# Mutating a nanobody against a cyanobacterial response regulator

The target is a two-component system response regulator from Cyanobacteriota.

Target sequence: MTKRILIVDDEEDIRDVVRVSIEEFAGWLAMTAASGGEGLQIARTEALDVILMDISMPDMDGFQMCEALKADTQTQNIPVVVLTAKALQGDSDRFAKLDVAGVITKPFNPITVWRQVAEIMDWSV

Starting nanobody, numbered sequentially rather than by an antibody scheme: QLQLVESGGGLVQAGGSMRLSCAASRNDDIGLMGWHRQAPGKQRELVAKILLKFIRYADSVKGRFTISRDNTKNTVYLQMNSLKVEDTAVYYCAALLIDDFERYWGQGTQVTVSS

Predicted complex (target, then binder):
Amino acid sequence: MTKRILIVDDEEDIRDVVRVSIEEFAGWLAMTAASGGEGLQIARTEALDVILMDISMPDMDGFQMCEALKADTQTQNIPVVVLTAKALQGDSDRFAKLDVAGVITKPFNPITVWRQVAEIMDWSV
Amino acid sequence: QLQLVESGGGLVQAGGSMRLSCAASRNDDIGLMGWHRQAPGKQRELVAKILLKFIRYADSVKGRFTISRDNTKNTVYLQMNSLKVEDTAVYYCAALLIDDFERYWGQGTQVTVSS
């Protein structure tokens, strides 16, 4: 019923925007990570319905984190939705290789971005 | 081109109060607004931020500072009570625009707390 979401983005203000959308508008549970390494640790220990991940984090890019998630039997089945800047939207061939559930382009509306997540995941709201 | 204009800074004695204001230009697509500060020789740090009902404060100011926002004027306020000498800094208004997810900064206003 209540969805459990991990938000991985190195920019605190963007994490807060997505958290507000998840918690205040969708009524879901949000966990956050500032890096891919922190995100992987959380994904290995928490039950998650989806990971929302910035593809361009400086310490571990989203491509590397996706590979690590798929390589680990504890996390390989957690769906990933990628957050991407407009400039990266044109890399559709790279995204097709990532086996992700969907893509959300920055910038997004903090009031409604949870609906985009639900649509990608085919969740009833 | 968003412009942020701070006002309300100055000199105050420890234990006193001061209210800062930050007016945004006529762009209505502002999402997250807040205040940061930079003391001499230190890195700029978050003081408080606000988006809708979401409010976050730095631990050092909780209970003493209050952020509020008047969306009809695109203005954010910082009420600072029980001021301490360590609150001395340049205070910067910041805003994150929904249109581009870029952060914009004001030029800053000096707050000086004397003992």

Every structure and outcome here is a computed prediction, untested at the bench.

## Leu51Ile and Leu52Tyr

In the binder's CDR2 loop, Leu51 rests against target Val17 and Val20, and Leu52 against target Phe25. Do these mutations help or harm binding?

Prediction: Neither, really. The starting design remains the running best.

Ile51 keeps both valines and adds target Asp16, while Tyr52 leaves Phe25 and only grazes Val20. Gains and losses may cancel.

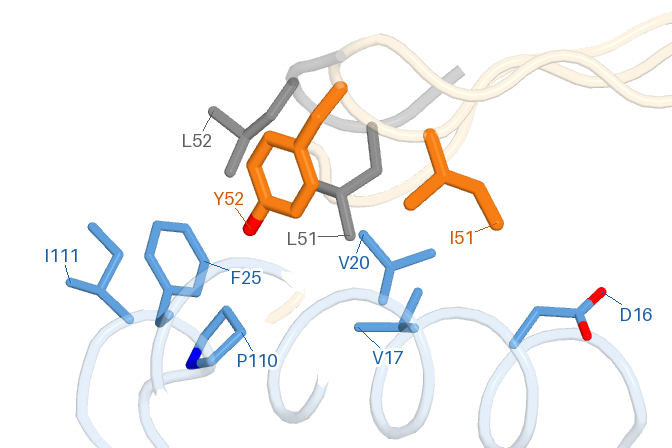
Leu51Ile and Leu52Tyr, old side chains gray and new ones orange, with target Val17, Val20 and Phe25 in blue. Each close-up shows one of several predicted models, with close polar atoms joined by dashes; the text counts only contacts that most of the models share.

## Lys49Thr and Leu96Ile

Lys49 in CDR2 forms salt bridges with target Glu12, Asp13 and Asp16; Leu96 in CDR3 brushes target Asp13 and Val17. What does this pair do to affinity?

Prediction: Lowers it sharply.

The candidate cannot be placed reliably on the target. Removing a positive charge from an acidic patch is a likely cause, though Ile96 may contribute.

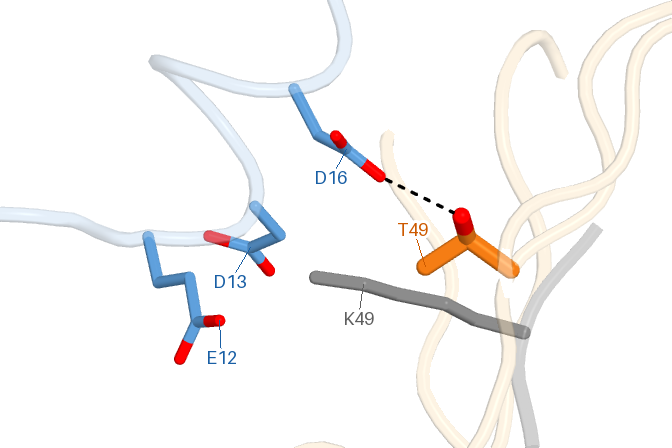
Lys49Thr beside target Glu12, Asp13 and Asp16.

## Lys53Ser and Phe101Leu

Lys53 in CDR2 skims target Glu24, and Phe101 in CDR3 lies against target Ile14, Pro107 and Phe108. Is this candidate a better or a worse binder?

Prediction: Neither; it stays comparable and is not kept.

Ser53 hydrogen-bonds to Glu24, while Leu101 contacts target Ile14 and Pro110. This nonpolar patch seems to accept more than one shape.

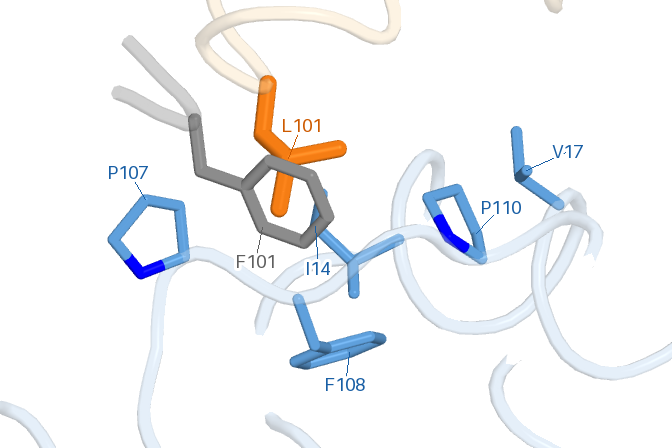
Phe101Leu with target Ile14, Pro107, Phe108 and Pro110.

## Lys49His and Phe101Met

Binder Lys49 pairs with the target's acidic patch, and Phe101 covers the nonpolar one. Does changing both help or harm binding?

Prediction: Harms it.

The binding geometry is uncertain. Histidine is shorter than lysine and mostly uncharged, so it may replace those salt bridges poorly, but its effect is not isolated.

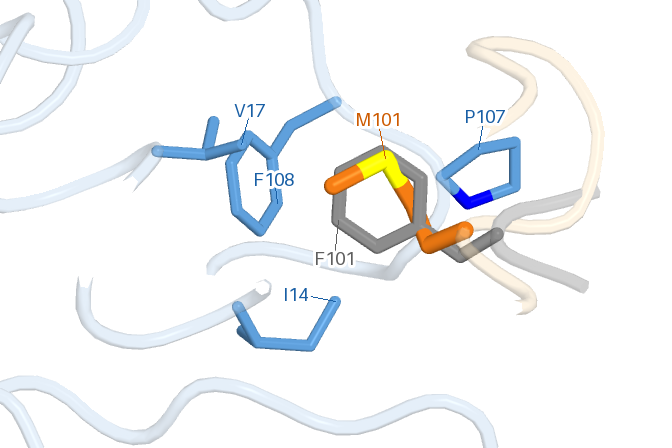
Phe101Met near target Ile14, Pro107 and Phe108.

## Phe54Val and Asp100Ser

Phe54 in CDR2 leans on target Asp16 and Val20, while Asp100 in CDR3 just reaches target Pro107. What happens to affinity?

Prediction: It falls.

No dependable arrangement emerges. Valine may be too small to cover the target helix as an aromatic ring does, although Ser100 could also matter.

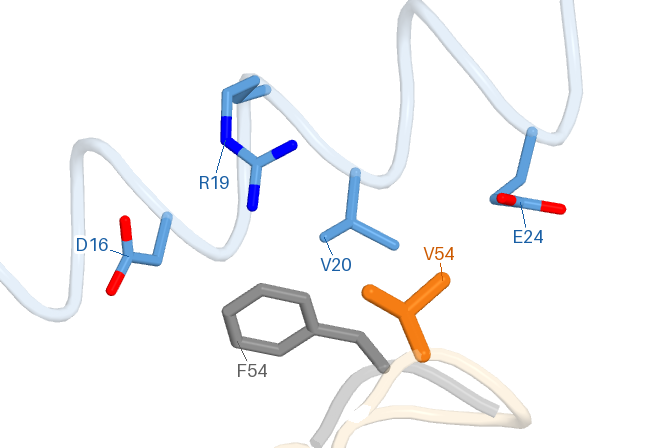
Phe54Val with target Asp16, Arg19 and Val20.

## Lys49Asp and Leu52Glu

Binder Lys49 bridges to the target's acids, and Leu52 touches target Phe25. Do carboxylates here make a better or a worse binder?

Prediction: A far worse binder.

Its contacts cannot be assigned with confidence. Asp49 would probably repel the acidic patch, and Glu52 would put charge against a hydrophobic ring.

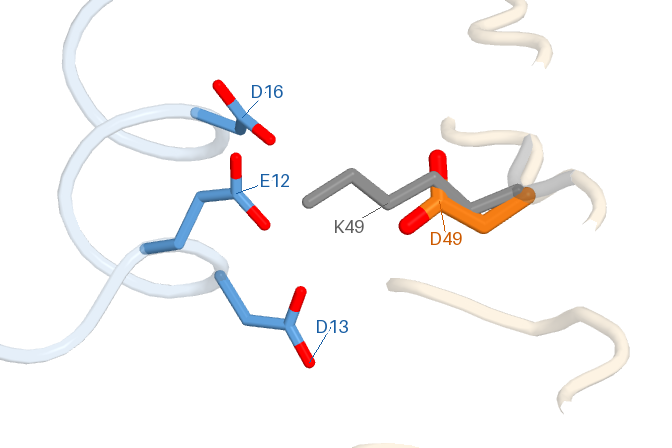
Lys49Asp laid onto the earlier design's pose, by target Glu12, Asp13 and Asp16.

## Phe54Trp and Phe101Met

Phe54 meets target Asp16 and Val20; Phe101 meets target Ile14, Pro107 and Phe108. Do these replacements help or harm binding?

Prediction: They help, and this becomes the running best.

Both new residues keep the same partners, so contacts alone do not explain the gain. A broader ring or a flexible methionine may fit more closely, but neither can take sole credit.

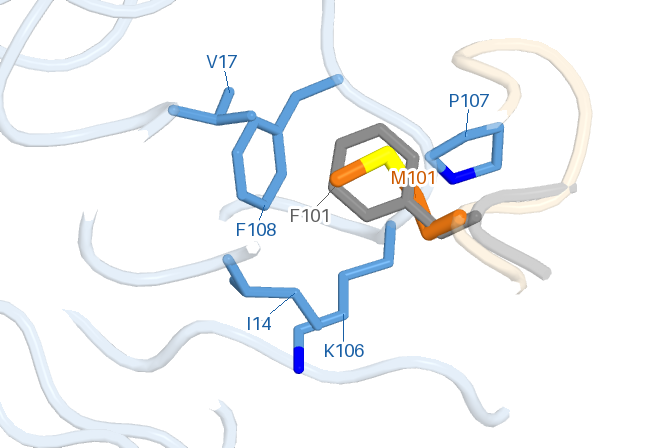
Phe101Met among target Ile14, Lys106, Pro107 and Phe108.

## Asp99Gly and Arg103Asp

In CDR3, Asp99 grazes target Pro107, and Arg103 forms a salt bridge with target Asp13. What do these mutations do to affinity?

Prediction: Lower it greatly.

The modelled complex is too uncertain to read. Reversing the charge facing Asp13 plausibly turns attraction into repulsion, and glycine may loosen the loop.

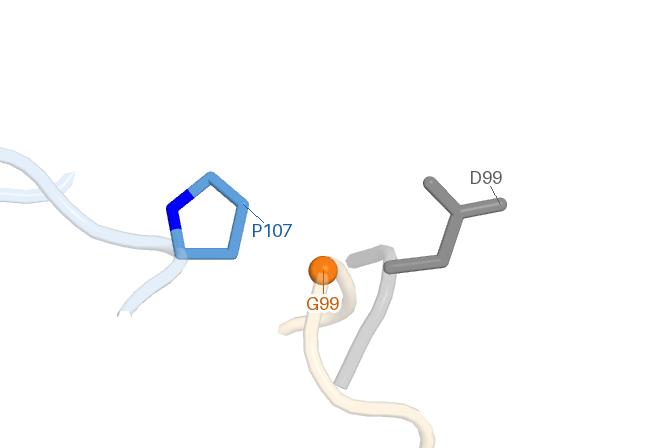
Asp99Gly superimposed on the earlier design's pose, near target Pro107.

## Leu96His and Met101Phe

Leu96 now sits against target Asp13, and Met101 against target Ile14, Pro107 and Phe108. Is the result a better or a worse binder?

Prediction: A much worse one.

There is no trustworthy placement. Because the starting design accommodates Phe101, the polar His96 is the likelier culprit.

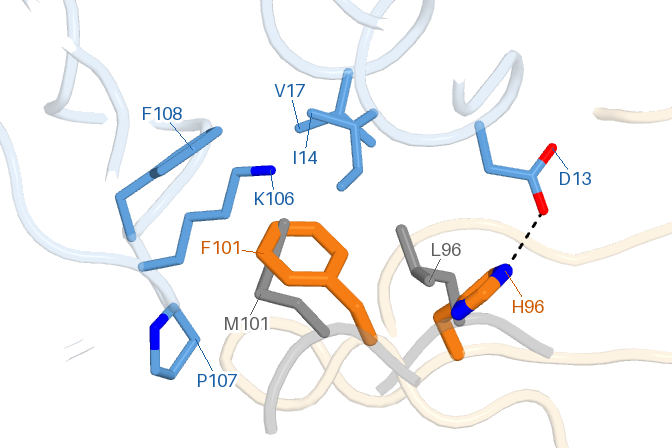
Leu96His and Met101Phe with target Asp13, Ile14, Pro107 and Phe108.

## Leu32Lys and Met101Leu

Leu32 in CDR1 touches target Asp13, while Met101 occupies the nonpolar patch. Does this pair help or harm binding?

Prediction: Harms it.

Leu101 keeps methionine's partners. Lys32 gains salt bridges to target Asp13 and Asp16, and binder Arg103 gains one to Glu12. However, binder Lys49 loses its bridge to Asp13, and binder Arg56 those to Glu12 and Asp16. The added lysine may compete for acids that already have partners.

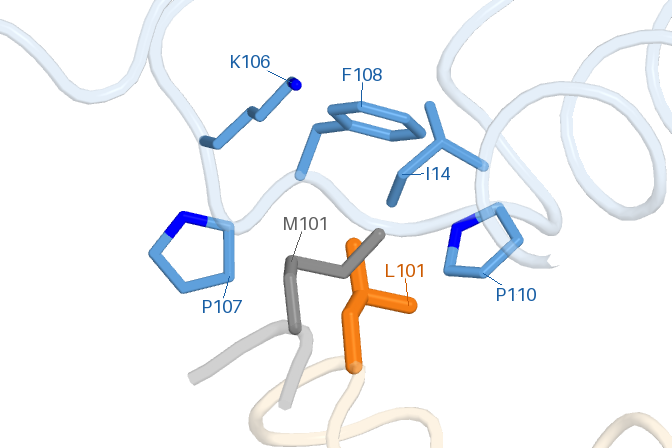
Met101Leu beside target Ile14, Pro107 and Phe108.

## Leu51Tyr and Leu96Phe

Leu51 contacts target Val17, Val20 and Pro110, and Leu96 contacts target Asp13. What do aromatic rings here do to affinity?

Prediction: Raise it substantially. Both mutations join the running best.

Tyr51 keeps the valines and trades Pro110 for a hydrogen bond to target Ser21. Phe96 spreads across target Asp13, Ile14 and Val17. Fuller coverage of the helix seems to outweigh salt bridges lost by binder Lys49 and Arg56.

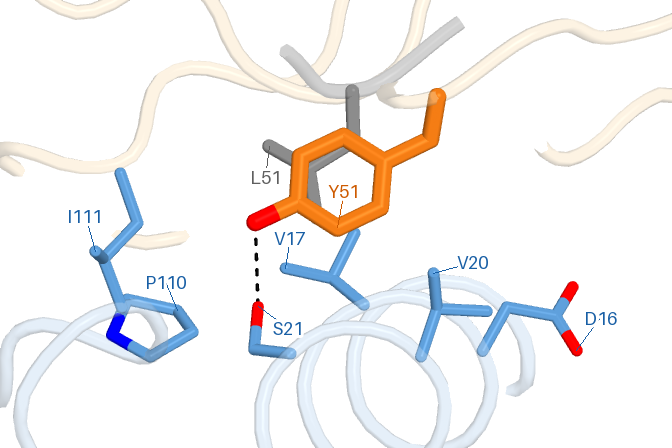
Leu51Tyr with target Val17, Val20 and Ser21.

## Tyr51Asn and Phe96Tyr

Tyr51 spans target Val17, Val20 and Ser21, while Phe96 covers target Asp13, Ile14 and Val17. Do more polar residues make a better or a worse binder?

Prediction: A far worse binder.

Its position on the target is unresolved. Asparagine probably lacks the reach to cover the valines, and a hydroxyl at 96 may be costly to bury.

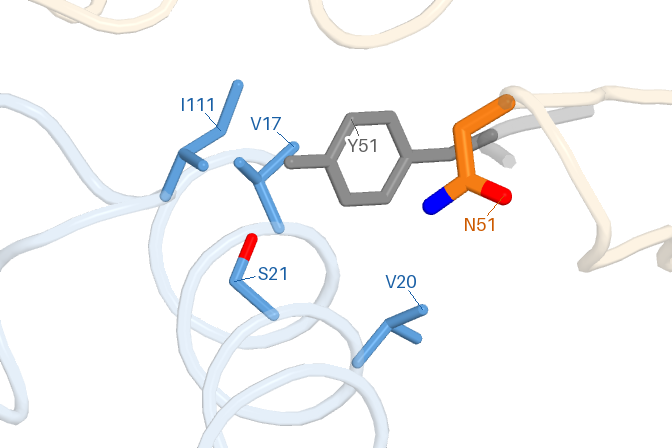
Tyr51Asn overlaid on the earlier design's pose, with target Val17, Val20 and Ser21.

## Phe96Leu and Asp100Thr

Binder Phe96 lies along the target helix, and Asp100 brushes target Pro107. Do these mutations help or harm binding?

Prediction: Neither, really, so the running best stands.

Leu96 retains only target Asp13, Thr100 stays peripheral, and binder Lys49 regains its bridge to Asp13. The tolerated return to leucine suggests that Tyr51 supplies much of the earlier gain.

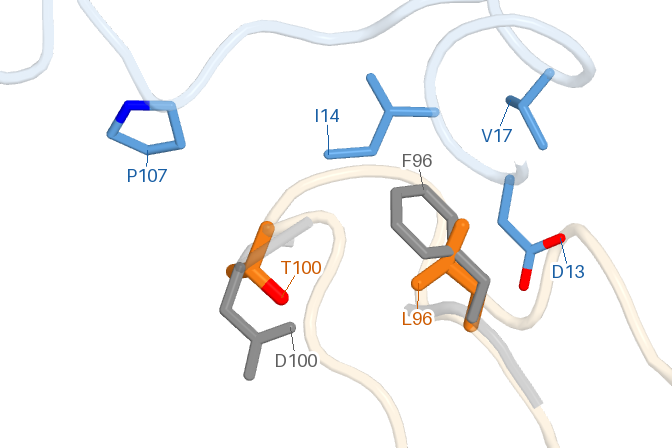
Phe96Leu and Asp100Thr near target Asp13, Ile14, Val17 and Pro107.

## Trp54Gln and Asp99Met

Trp54 rests on target Asp16 and Val20, while Asp99 scarcely meets target Pro107. How does affinity respond?

Prediction: It drops.

Gln54 keeps Val20 and hydrogen-bonds to target Arg19 but leaves Asp16; Met99 remains marginal. The new bond probably cannot repay the loss of a broad ring.

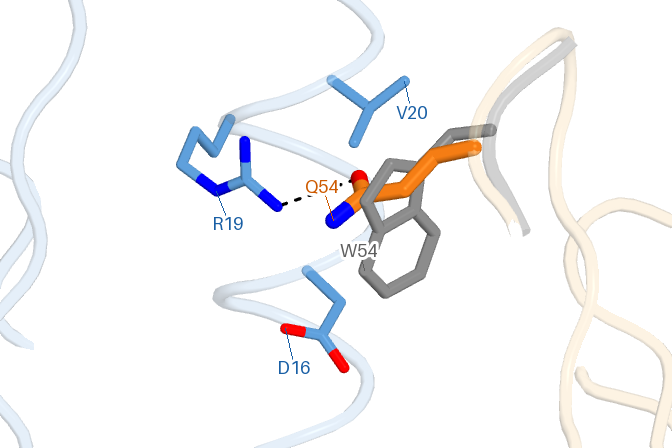
Trp54Gln with target Asp16, Arg19 and Val20.

## Trp54Val and Ile98Asn

Trp54 covers target Asp16 and Val20, and Ile98 in CDR3 nestles against target Asn109, Pro110 and Ile111. Is this a better or a worse binder?

Prediction: A much worse binder.

Val54 holds only Val20, and Asn98 only Pro110. Reduced packing on both helix and loop likely explains the loss, despite regained salt bridges elsewhere.

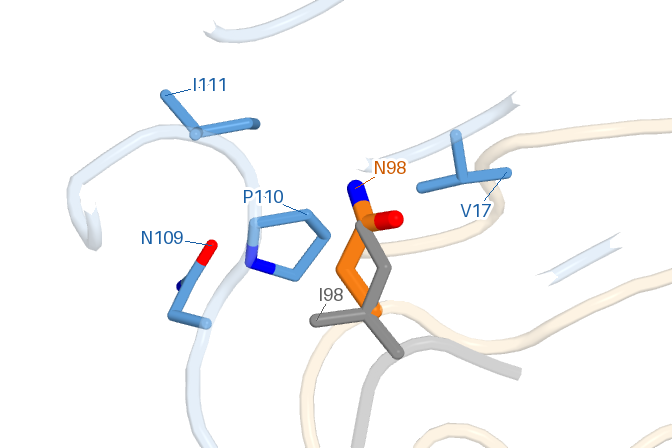
Ile98Asn beside target Asn109, Pro110 and Ile111.

## Lys49His and Tyr51Ile

Lys49 bridges to target Glu12 and Asp16, and Tyr51 hydrogen-bonds to target Ser21 beside the valines. Does replacing them help or harm binding?

Prediction: Harms it severely.

His49 touches Glu12 and hydrogen-bonds to Asp16 without forming salt bridges. Ile51 keeps the valines but loses Ser21. Both losses plausibly contribute.

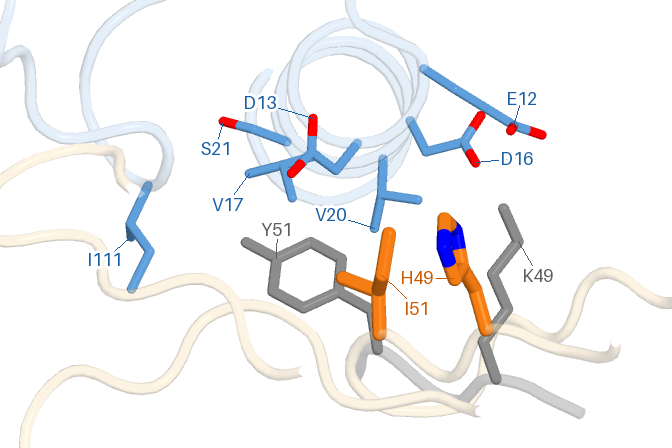
Lys49His and Tyr51Ile with target Glu12, Asp16, Val20 and Ser21.

## Phe96Trp and Asp100Glu

Phe96 contacts target Asp13, Ile14 and Val17, and Asp100 skims target Pro107. What do larger side chains do to affinity?

Prediction: Leave it essentially unchanged, and neither is kept.

Trp96 reaches target Glu11 and hydrogen-bonds to Asp13 but gives up Val17, perhaps an even trade. Glu100 stays at the fringe.

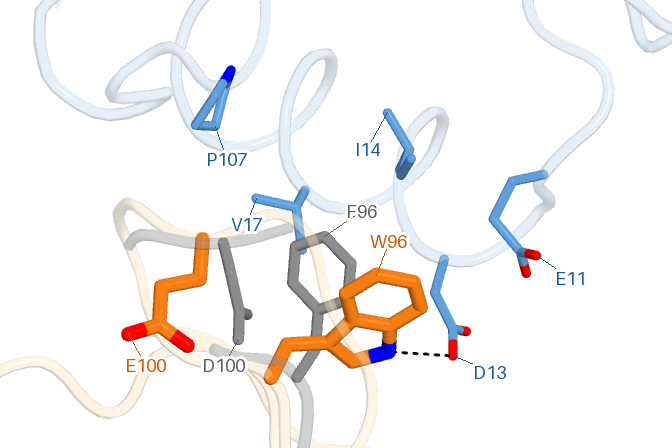
Phe96Trp and Asp100Glu with target Glu11, Asp13, Ile14 and Pro107.

## What this target wants from a binder

The best design carries Leu51Tyr, Phe54Trp, Leu96Phe and Phe101Met. It is predicted to bind far better than the start, with a confidently modelled interface.

Final sequence: QLQLVESGGGLVQAGGSMRLSCAASRNDDIGLMGWHRQAPGKQRELVAKIYLKWIRYADSVKGRFTISRDNTKNTVYLQMNSLKVEDTAVYYCAAFLIDDMERYWGQGTQVTVSS

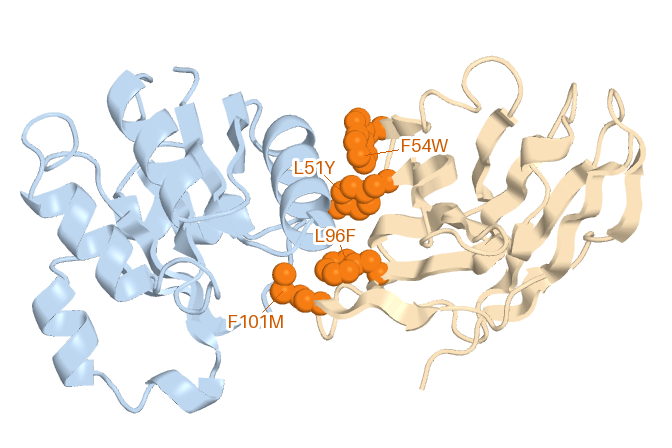
The final complex, target pale blue and binder pale orange, with mutated side chains as orange spheres.

The predictions favor positive charge from binder Lys49, Arg56 and Arg103 facing target Glu12, Asp13 and Asp16. Every candidate that replaces Lys49 or Arg103 fares worse, though each carries a second mutation.

Further along the target helix, they favor aromatics: binder Tyr51 to cover Val17 and Val20 and hydrogen-bond to Ser21, and binder Trp54 over Asp16 and Val20. The target loop from Pro107 to Ile111 suits hydrophobic partners such as Ile98 and Met101. Binder position 96 appears to accept leucine, phenylalanine or tryptophan, and position 100 seems permissive.

On the evidence of these paired mutations, the predictions argue against small or polar replacements at binder position 54, asparagine at 51 or 98, histidine at 96, an extra lysine at 32, and acids facing the target's acidic patch.